Tuning a nanobody against a bacterial methyltransferase

The target is a class I SAM-dependent methyltransferase from Pseudomonadota: MAILQRGLRGGLMARAYRKVLHSWYLNDIAFDVRLHAKREAVAYIVEHMQAAMMLRDRFALLRFALARAPQSGLVLEFGVEKGLSITCLANATTRIVHGFDSFQGLPDDWSGTAAARGTFDRQGTPPKVPANARLHVGWFDATLPRFLAEASEPVALLHVDCDIYSSTRTIFDLLGPRLVAGSVIVFDEYFNYPGWRQHEYKAFQEFCAAGGRRYRYLGYAGEKGHVAVVMED

The starting binder is a nanobody: EVQLVESGGGLVQAGGSLRLSCVASGITISNRMLAWYRQPPGNERDWVATIYKEHTDYADSVKGRFTVSRDNAKNTLYLQMNSLEPEDTATYYCWDYRHNIWGQGTLVTVSS

The predicted pose of the binder on its target:
Amino acid sequence: MAILQRGLRGGLMARAYRKVLHSWYLNDIAFDVRLHAKREAVAYIVEHMQAAMMLRDRFALLRFALARAPQSGLVLEFGVEKGLSITCLANATTRIVHGFDSFQGLPDDWSGTAAARGTFDRQGTPPKVPANARLHVGWFDATLPRFLAEASEPVALLHVDCDIYSSTRTIFDLLGPRLVAGSVIVFDEYFNYPGWRQHEYKAFQEFCAAGGRRYRYLGYAGEKGHVAVVMED
Amino acid sequence: EVQLVESGGGLVQAGGSLRLSCVASGITISNRMLAWYRQPPGNERDWVATIYKEHTDYADSVKGRFTVSRDNAKNTLYLQMNSLEPEDTATYYCWDYRHNIWGQGTLVTVSS
């Protein structure tokens, strides 16, 4: 601080520093919109998640959530993409981990973000996954009913990584009867992005309100928008 | 109270057709996940067909021969069974996924 004071005494360095800050802060609307969303997420954590654990990243949160989930029951992921999270889950359990993805990108625009319909398209090509992971390729409206006709167990762990409201709502419409007390849900995009109240958060809140369902927050990651909950009924 | 009642079963010769009905009460069937299963004599219950919204799906053994549909006005699920084979002989059940409710079944016998 004392050394920098000499450079700032000339007025030129302070003026240049101030110009950079004004240009960066005043002209970058996208930065300010994202900062606003982050501030909302922090306020949400302070108000609603004081008993929840803060984990370092999404993989730490997934392992933590799986350890808190029932020892038996379905382990499901919606939104597989490159297979990083399904691999994390599959390496952490001997159970079959079921992944659902069309591998054709977003079915609709992710409003509030830069991700348009078709973003994350893998041209229908699934990634390589561990031997105890099974992929159900297609849109959830088509693949999930077929799976549920053959599987009868309640959900132990559900990982929601499908970003947008419509995809998440389909998941809860179909999986609602399998979500029981003790079921753990991990959201990849719960908050901390522009418009977050309109997507995974909204679908989950509507699901809980419609059924009078109770839950508590188990954890969140210290980065991005990852959140884990446990169903209480 | 949710109830499902199947009807339309009977004796039919190989190559024939039947239409099964499942009348629901206590629920509205529109947009629900519903399914048909069958239990051959002395065997386990097998999945036949599922309907959810506009999506239908079928077991490989019945694809192209069976069609699941619903009539929302009559609150009724249908299974149209064509080109019947003796291996289709079973008691047929409808199933409401949300409540895990089964009908009592309707017997279909296909003679050679």
């Amino acid at each position: 601080m004392a050394i920098l004071q000499r450079g700032l005494r000339g007025g030129l360095m302070a003026r240049a520093y101030r110009k950079v800050l004004h240009s960066w802060y005043l002209n970058d609307i996208a930065f300010d919109v994202r900062l606003h969303a982050k501030r909302e997420a922090v306020a949400y954590i302070v108000e609603h998640m004081q008993a929840a654990m803060m984990l370092r990243d999404r993989f730490a949160l997934l392992r933590f959530a799986l350890a808190r989930a029932p020892q038996s029951g379905l382990v499901l992921e919606f939104g597989v993409e490159k297979g990083l999270s399904i691999t994390c889950l599959a390496n952490a359990t001997t159970r079959i981990v079921h992944g659902f993805d069309s591998f054709q990108g977003l079915p609709d625009d992710w409003s509030g973000t830069a991700a348009a319909r078709g973003t994350f398209d893998r041209q229908g090509t699934p990634p390589k996954v561990p031997a105890n992971a099974r992929l159900h390729v297609g849109w959830f409206d088509a693949t999930l009913p077929r799976f549920l006709a053959e599987a009868s167990e309640p959900v132990a762990l559900l990982h929601v990584d499908c970003d947008i409201y419509s995809s998440t709502r389909t998941i809860f419409d179909l999986l609602g009867p399998r979500l029981v007390a003790g079921s753990v849900i991990v959201f990849d995009e719960y908050f901390n992005y522009p418009g977050w109240r309109q997507h995974e958060y909204k679908a989950f809140q509507e699901f809980c309100a419609a059924g009078g369902r109770r839950y508590r927050y188990l954890g969140y990651a210290g980065e991005k928008g990852h959140v884990a909950v446990v169903m209480e009924d | 109270e949710v109830q499902l009642v199947e009807s339309g079963g009977g004796l039919v010769q190989a190559g024939g057709s039947l239409r099964l009905s499942c009348v629901a009460s206590g629920i509205t069937i529109s947009n629900r996940m519903l399914a048909w299963y069958r239990q051959p004599p002395g065997n386990e219950r097998d999945w036949v067909a599922t309907i959810y919204k506009e999506h239908t799906d079928y077991a490989d053994s019945v694809k192209g021969r069976f069609t699941v549909s619903r009539d929302n006005a009559k609150n009724t699920l249908y299974l149209q069974m064509n080109s019947l084979e003796p291996e289709d002989t079973a008691t047929y059940y409808c199933w409401d996924y949300r409540h895990n409710i089964w009908g009592q079944g309707t017997l279909v016998t296909v003679s050679s």

The site is a helical patch of the target where nonpolar P145, L148, A149, L174 and P177 lie among charged D141, R146, E150 and D173. Numbering runs sequentially along each chain, without an antibody scheme; here, residues below 100 are the binder's and those above 140 are the target's. Every structure and ranking is a computed prediction, not a laboratory measurement. Each trial is compared with the parent, the top-ranked design at that point.

What happens with H55→Y, D57→S, Y97→L and R98→S together? In CDR2, H55 touches D141 and D57 forms a salt bridge with R146. In CDR3, Y97 lies against L148, L174, P177 and R178, and Y97 and R98 hydrogen-bond to the backbone of L174 and D173, respectively. The variant ranks far worse, with no reliable placement on the target. Serine cannot keep the salt bridge, but no single swap can be blamed.

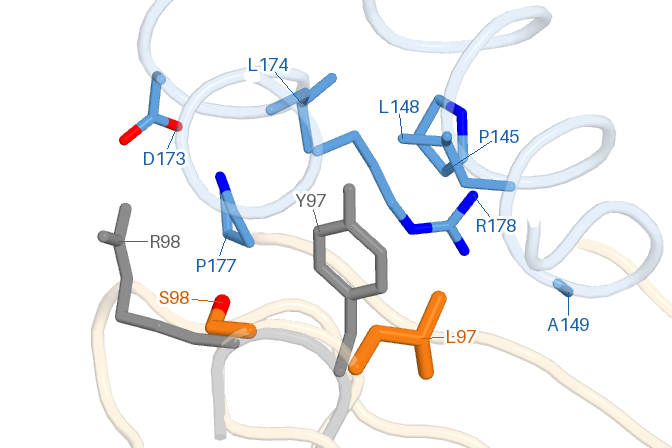
Y97→L and R98→S on the parent's pose near D173, L174 and P177, with old side chains gray, new ones orange and target residues blue. Only one of the repeated predictions is pictured each time, with dashes for its possible hydrogen bonds; the text counts only contacts that most of the models share.

How about T50→S alone, where the CDR2 threonine grazes P145 and A149? This ranks worse. Serine only brushes A149, and R98 loses its hydrogen bond to D173. The missing methyl group may leave this nonpolar spot less well filled.

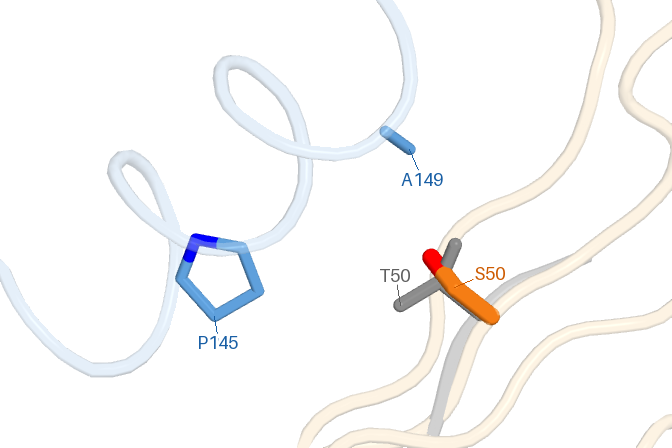
T50→S beside P145 and A149.

Can the binder take M33→L, Y52→H, Y97→W and R98→K? M33 in CDR1 rests on P145, L148, A149 and L174, and Y52 in CDR2 on D141, P145 and L174, while Y97 and R98 hold the stretch around L174. It ranks far worse, and its position becomes uncertain. Changing both tyrosines may disturb the fit over L174.

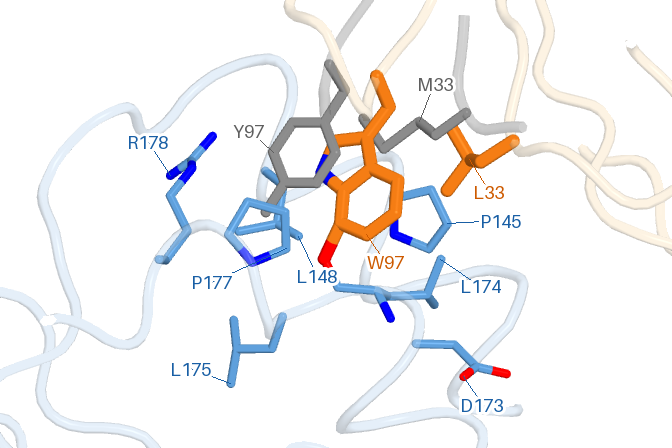
Y97→W and M33→L near P145, L148, L174 and P177.

What of Y52→E, H55→K, D57→Y and Y97→W? The three CDR2 residues cover D141, P145 and R146, and Y97 reaches L174 and P177. Again the design ranks far worse, without a dependable pose. Glutamate near D141 and the loss of R146's charged partner are both plausible costs.

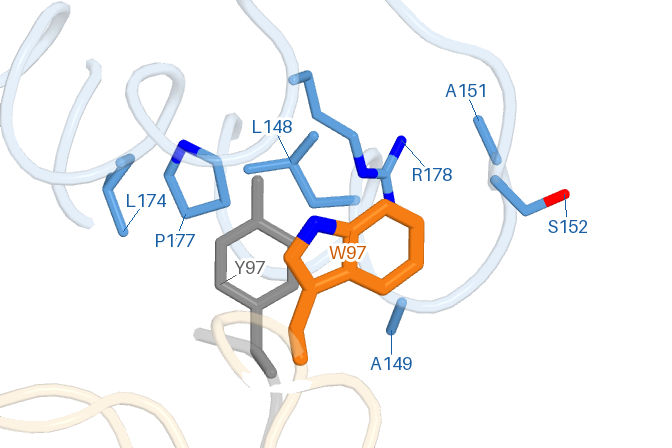
Y97→W on the parent's pose near L148, L174 and P177.

Suppose T50→S comes with D57→G, changing a light contact with P145 and A149 and the salt bridge to R146? The pair ranks far worse and finds no settled position. T50→S alone did less harm, so D57→G seems to add the damage, perhaps by removing the charge or loosening the backbone.

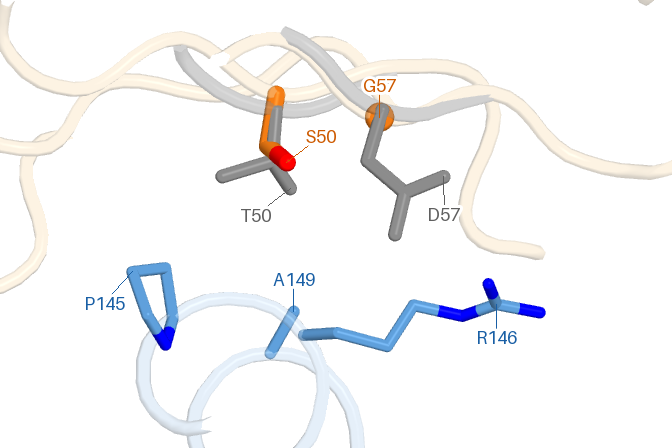
T50→S and D57→G on the parent's pose near P145, R146 and A149.

What does H99→L do, at a CDR3 position with no lasting target contact? It ranks better and becomes the parent. Leucine makes no steady contact either, and R98 even loses its hydrogen bond to D173, which therefore looks dispensable. The contacts do not explain the gain.

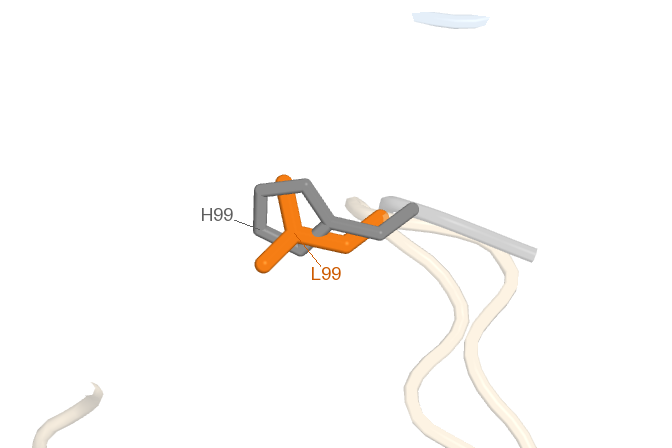
H99→L, with no target residue close enough to draw.

Where do Y52→F, T56→I, D57→A and Y97→L lead? T56 makes no steady contact, but both tyrosines meet L174 and D57 pairs with R146. The result ranks far worse, with no trustworthy pose. All the new side chains are nonpolar, and alanine cannot answer R146's charge, though the swaps' effects are inseparable.

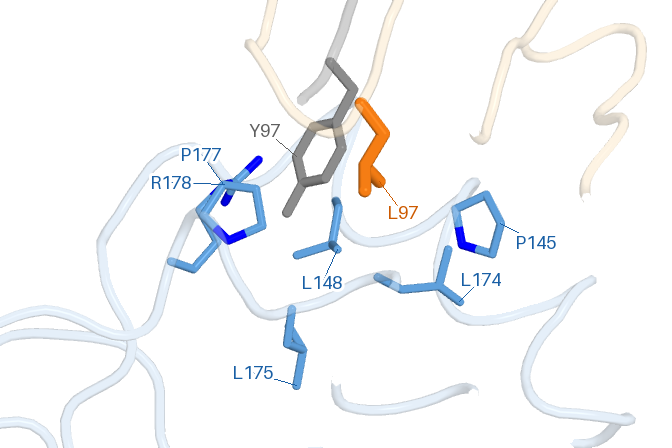
Y97→L near L148, L174, P177 and R178.

And Y52→N by itself, replacing the ring that lies across D141, P145 and L174? This one swap ranks far worse and leaves the binder without a clear placement. Small, polar asparagine probably cannot cover proline and leucine as a broad ring does.

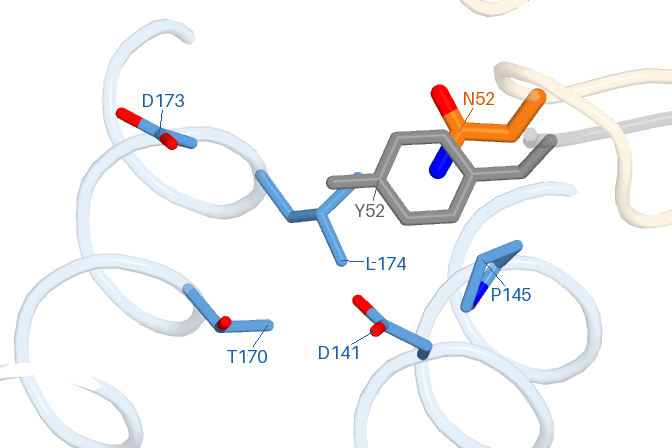
Y52→N near D141, P145 and L174.

How do T50→D, H55→N, D57→T and W95→I fare? T50 skims P145 and A149, H55 now hydrogen-bonds to D141, D57 pairs with R146, and W95 in CDR3 touches A149. They rank far worse, and no convincing pose emerges. Putting a charge beside nonpolar residues while removing one from beside R146 may be a poor exchange.

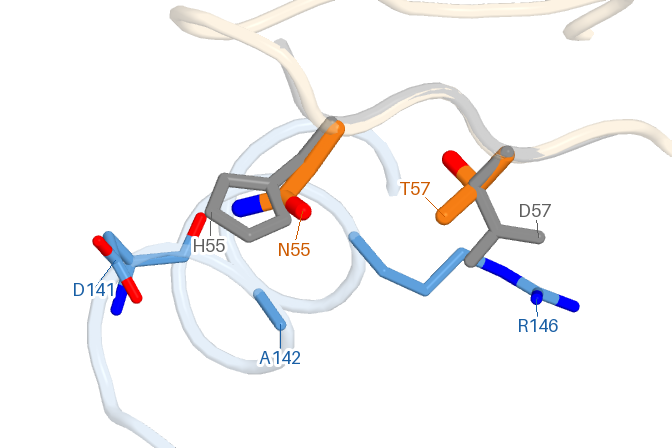
H55→N and D57→T on the parent's pose near D141, A142 and R146.

What about M33→L with R98→K? M33 sits against P145, L148, A149 and L174, and R98 now leans on P177. The pair ranks better and is carried forward. Leucine keeps P145, L148 and L174 but gives up A149, while lysine only grazes P177. T50 settles onto P145, W47 leaves A149, Y97's side chain leaves L174, and K63 approaches the similarly charged R146. Leucine may suit the nonpolar patch, but neither swap can be credited alone. Their earlier poor showing may have come from the accompanying tyrosine swaps.

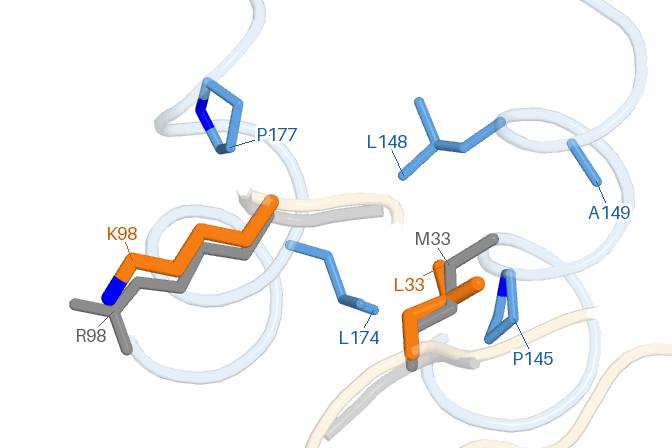
M33→L and R98→K near P145, L148, L174 and P177.

Would Y52→L serve where tyrosine meets D141, P145 and L174? It ranks far worse, with the binder's location left in doubt. Leucine is nonpolar but shorter and branched, which suggests that this spot needs the ring's shape and reach.

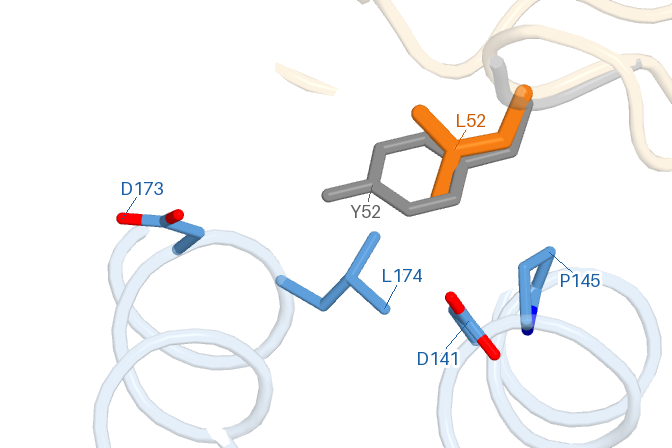
Y52→L on the parent's pose near D141, P145 and L174.

Does S30→E matter, at a CDR1 position that makes no steady contact? The ranking is essentially unchanged, and the parent stays. Glutamate finds no partner either, so its charge probably has little effect on the interface.

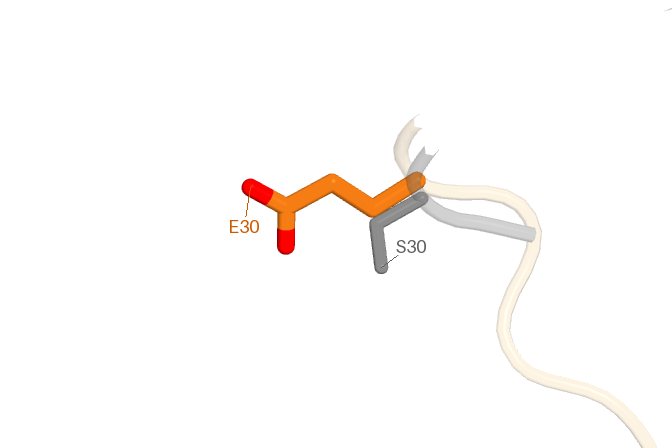
S30→E, with no target residue near enough to show.

What follows from L33→F and Y52→F, whose original side chains share P145 and L174 and also reach L148 and D141, respectively? The design ranks worse. Each phenylalanine keeps its predecessor's contacts, W47 gains A149 and E150, and Y97 regains L174. However, T50 slips off P145 and H55 loses its hydrogen bond to D141. A ring at 52 seems able to preserve the pose, but the missing hydroxyl or extra bulk at 33 may spoil the fit.

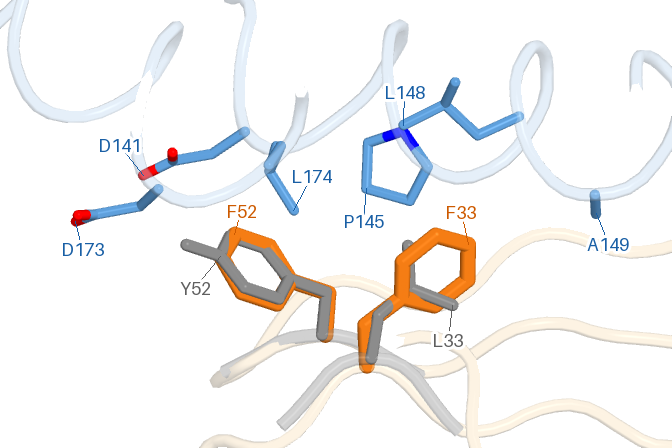
L33→F and Y52→F near D141, P145, L148 and L174.

How does the set Y52→F, Y58→R, Y97→F and K98→L compare? Y52 spans D141, P145 and L174, while Y97 touches L148, P177 and R178 and bonds to L174's backbone. Y58 and K98 lightly meet R146 and P177, respectively. It ranks far worse, and its pose is unreliable. Arginine at 58 might repel R146, and two tyrosine hydroxyls are gone, but the cause is unresolved.

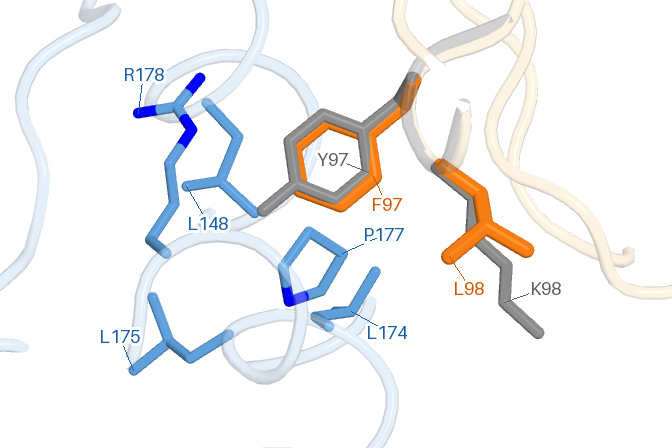
Y97→F and K98→L on the parent's pose near L174, P177 and R178.

What comes of S30→E, N31→G, T50→I and Y97→N? S30 and N31 have no steady partners, T50 rests on P145, and Y97 contacts L148, P177, R178 and L174's backbone. This design ranks better, and all four swaps enter the parent. Positions 30 and 31 stay clear, while isoleucine spreads across P145, R146 and A149. Asparagine gives up the ring's contacts but keeps the hydrogen bond to L174. W47 gains A149 and E150, and W95 leaves A149. Fuller nonpolar filling at 50 would fit serine's earlier decline, although these swaps share the credit.

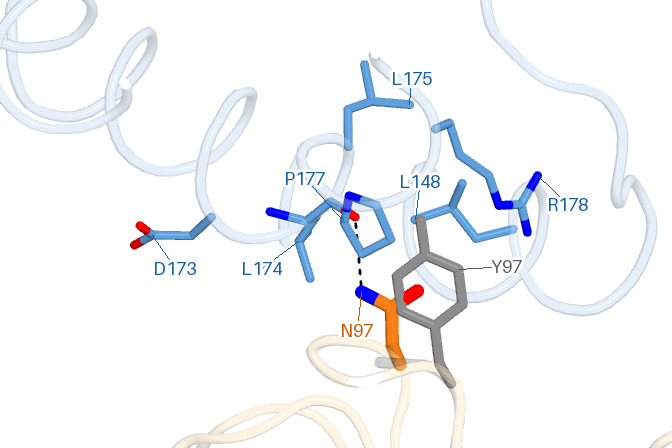
Y97→N near L148, L174, P177 and R178.

What happens with L33→V, Y52→R, D57→N and Y58→F? L33 and Y52 cover P145 and L174, D57 pairs with R146, and Y58 grazes it. The variant ranks far worse, and the binder shifts. Arginine forms salt bridges with D141 and D173 and a hydrogen bond to T170, valine retains only L174, asparagine moves to D141, and phenylalanine has no steady contact. The framework's D46 takes over R146, while Y37 and W47 leave A149. The new charge pairs apparently do not make up for the original nonpolar fit.

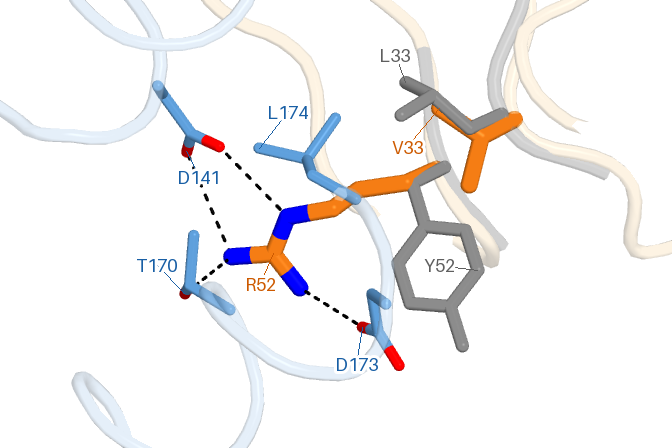
Y52→R and L33→V near D141, T170, D173 and L174, with the parent overlaid on the new pose.

The best design carries S30→E, N31→G, M33→L, T50→I, Y97→N, R98→K and H99→L. It ranks far better than the start, and its interface is predicted with confidence: EVQLVESGGGLVQAGGSLRLSCVASGITIEGRLLAWYRQPPGNERDWVAIIYKEHTDYADSVKGRFTVSRDNAKNTLYLQMNSLEPEDTATYYCWDNKLNIWGQGTLVTVSS

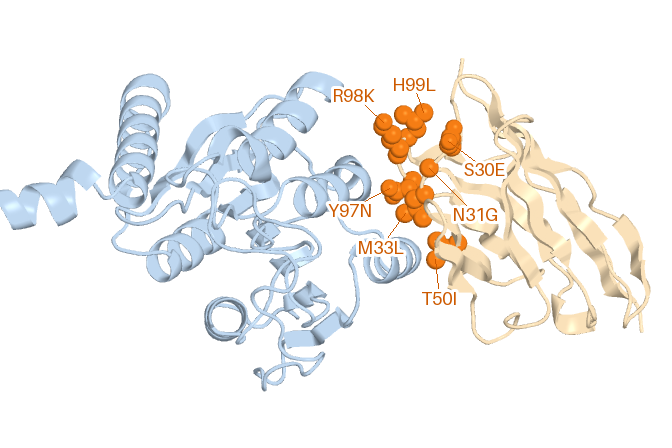
The final complex, with the target pale blue, the binder pale orange and changed side chains as orange spheres.

What does this target want? The predictions favor nonpolar cover over P145, L148, A149 and L174, supplied by leucine at 33, isoleucine at 50 and tyrosine at 52. The framework helps, with Y37 hydrogen-bonding to A149's backbone and W47 lying against R146, A149 and E150. At the polar edge, they favor H55 beside D141 and an aspartate at 57 facing R146, although neither was swapped alone. At 97, asparagine can keep the hydrogen bond to L174's backbone without a ring. Leucine at 99 helps for reasons the contacts do not reveal.

The predictions argue most directly against replacing the ring at 52 with asparagine or leucine, and against shrinking 50 to serine. Every design that removes the charge at 57 also ranks far worse, and new salt bridges gained in a shifted pose do not rescue the ranking.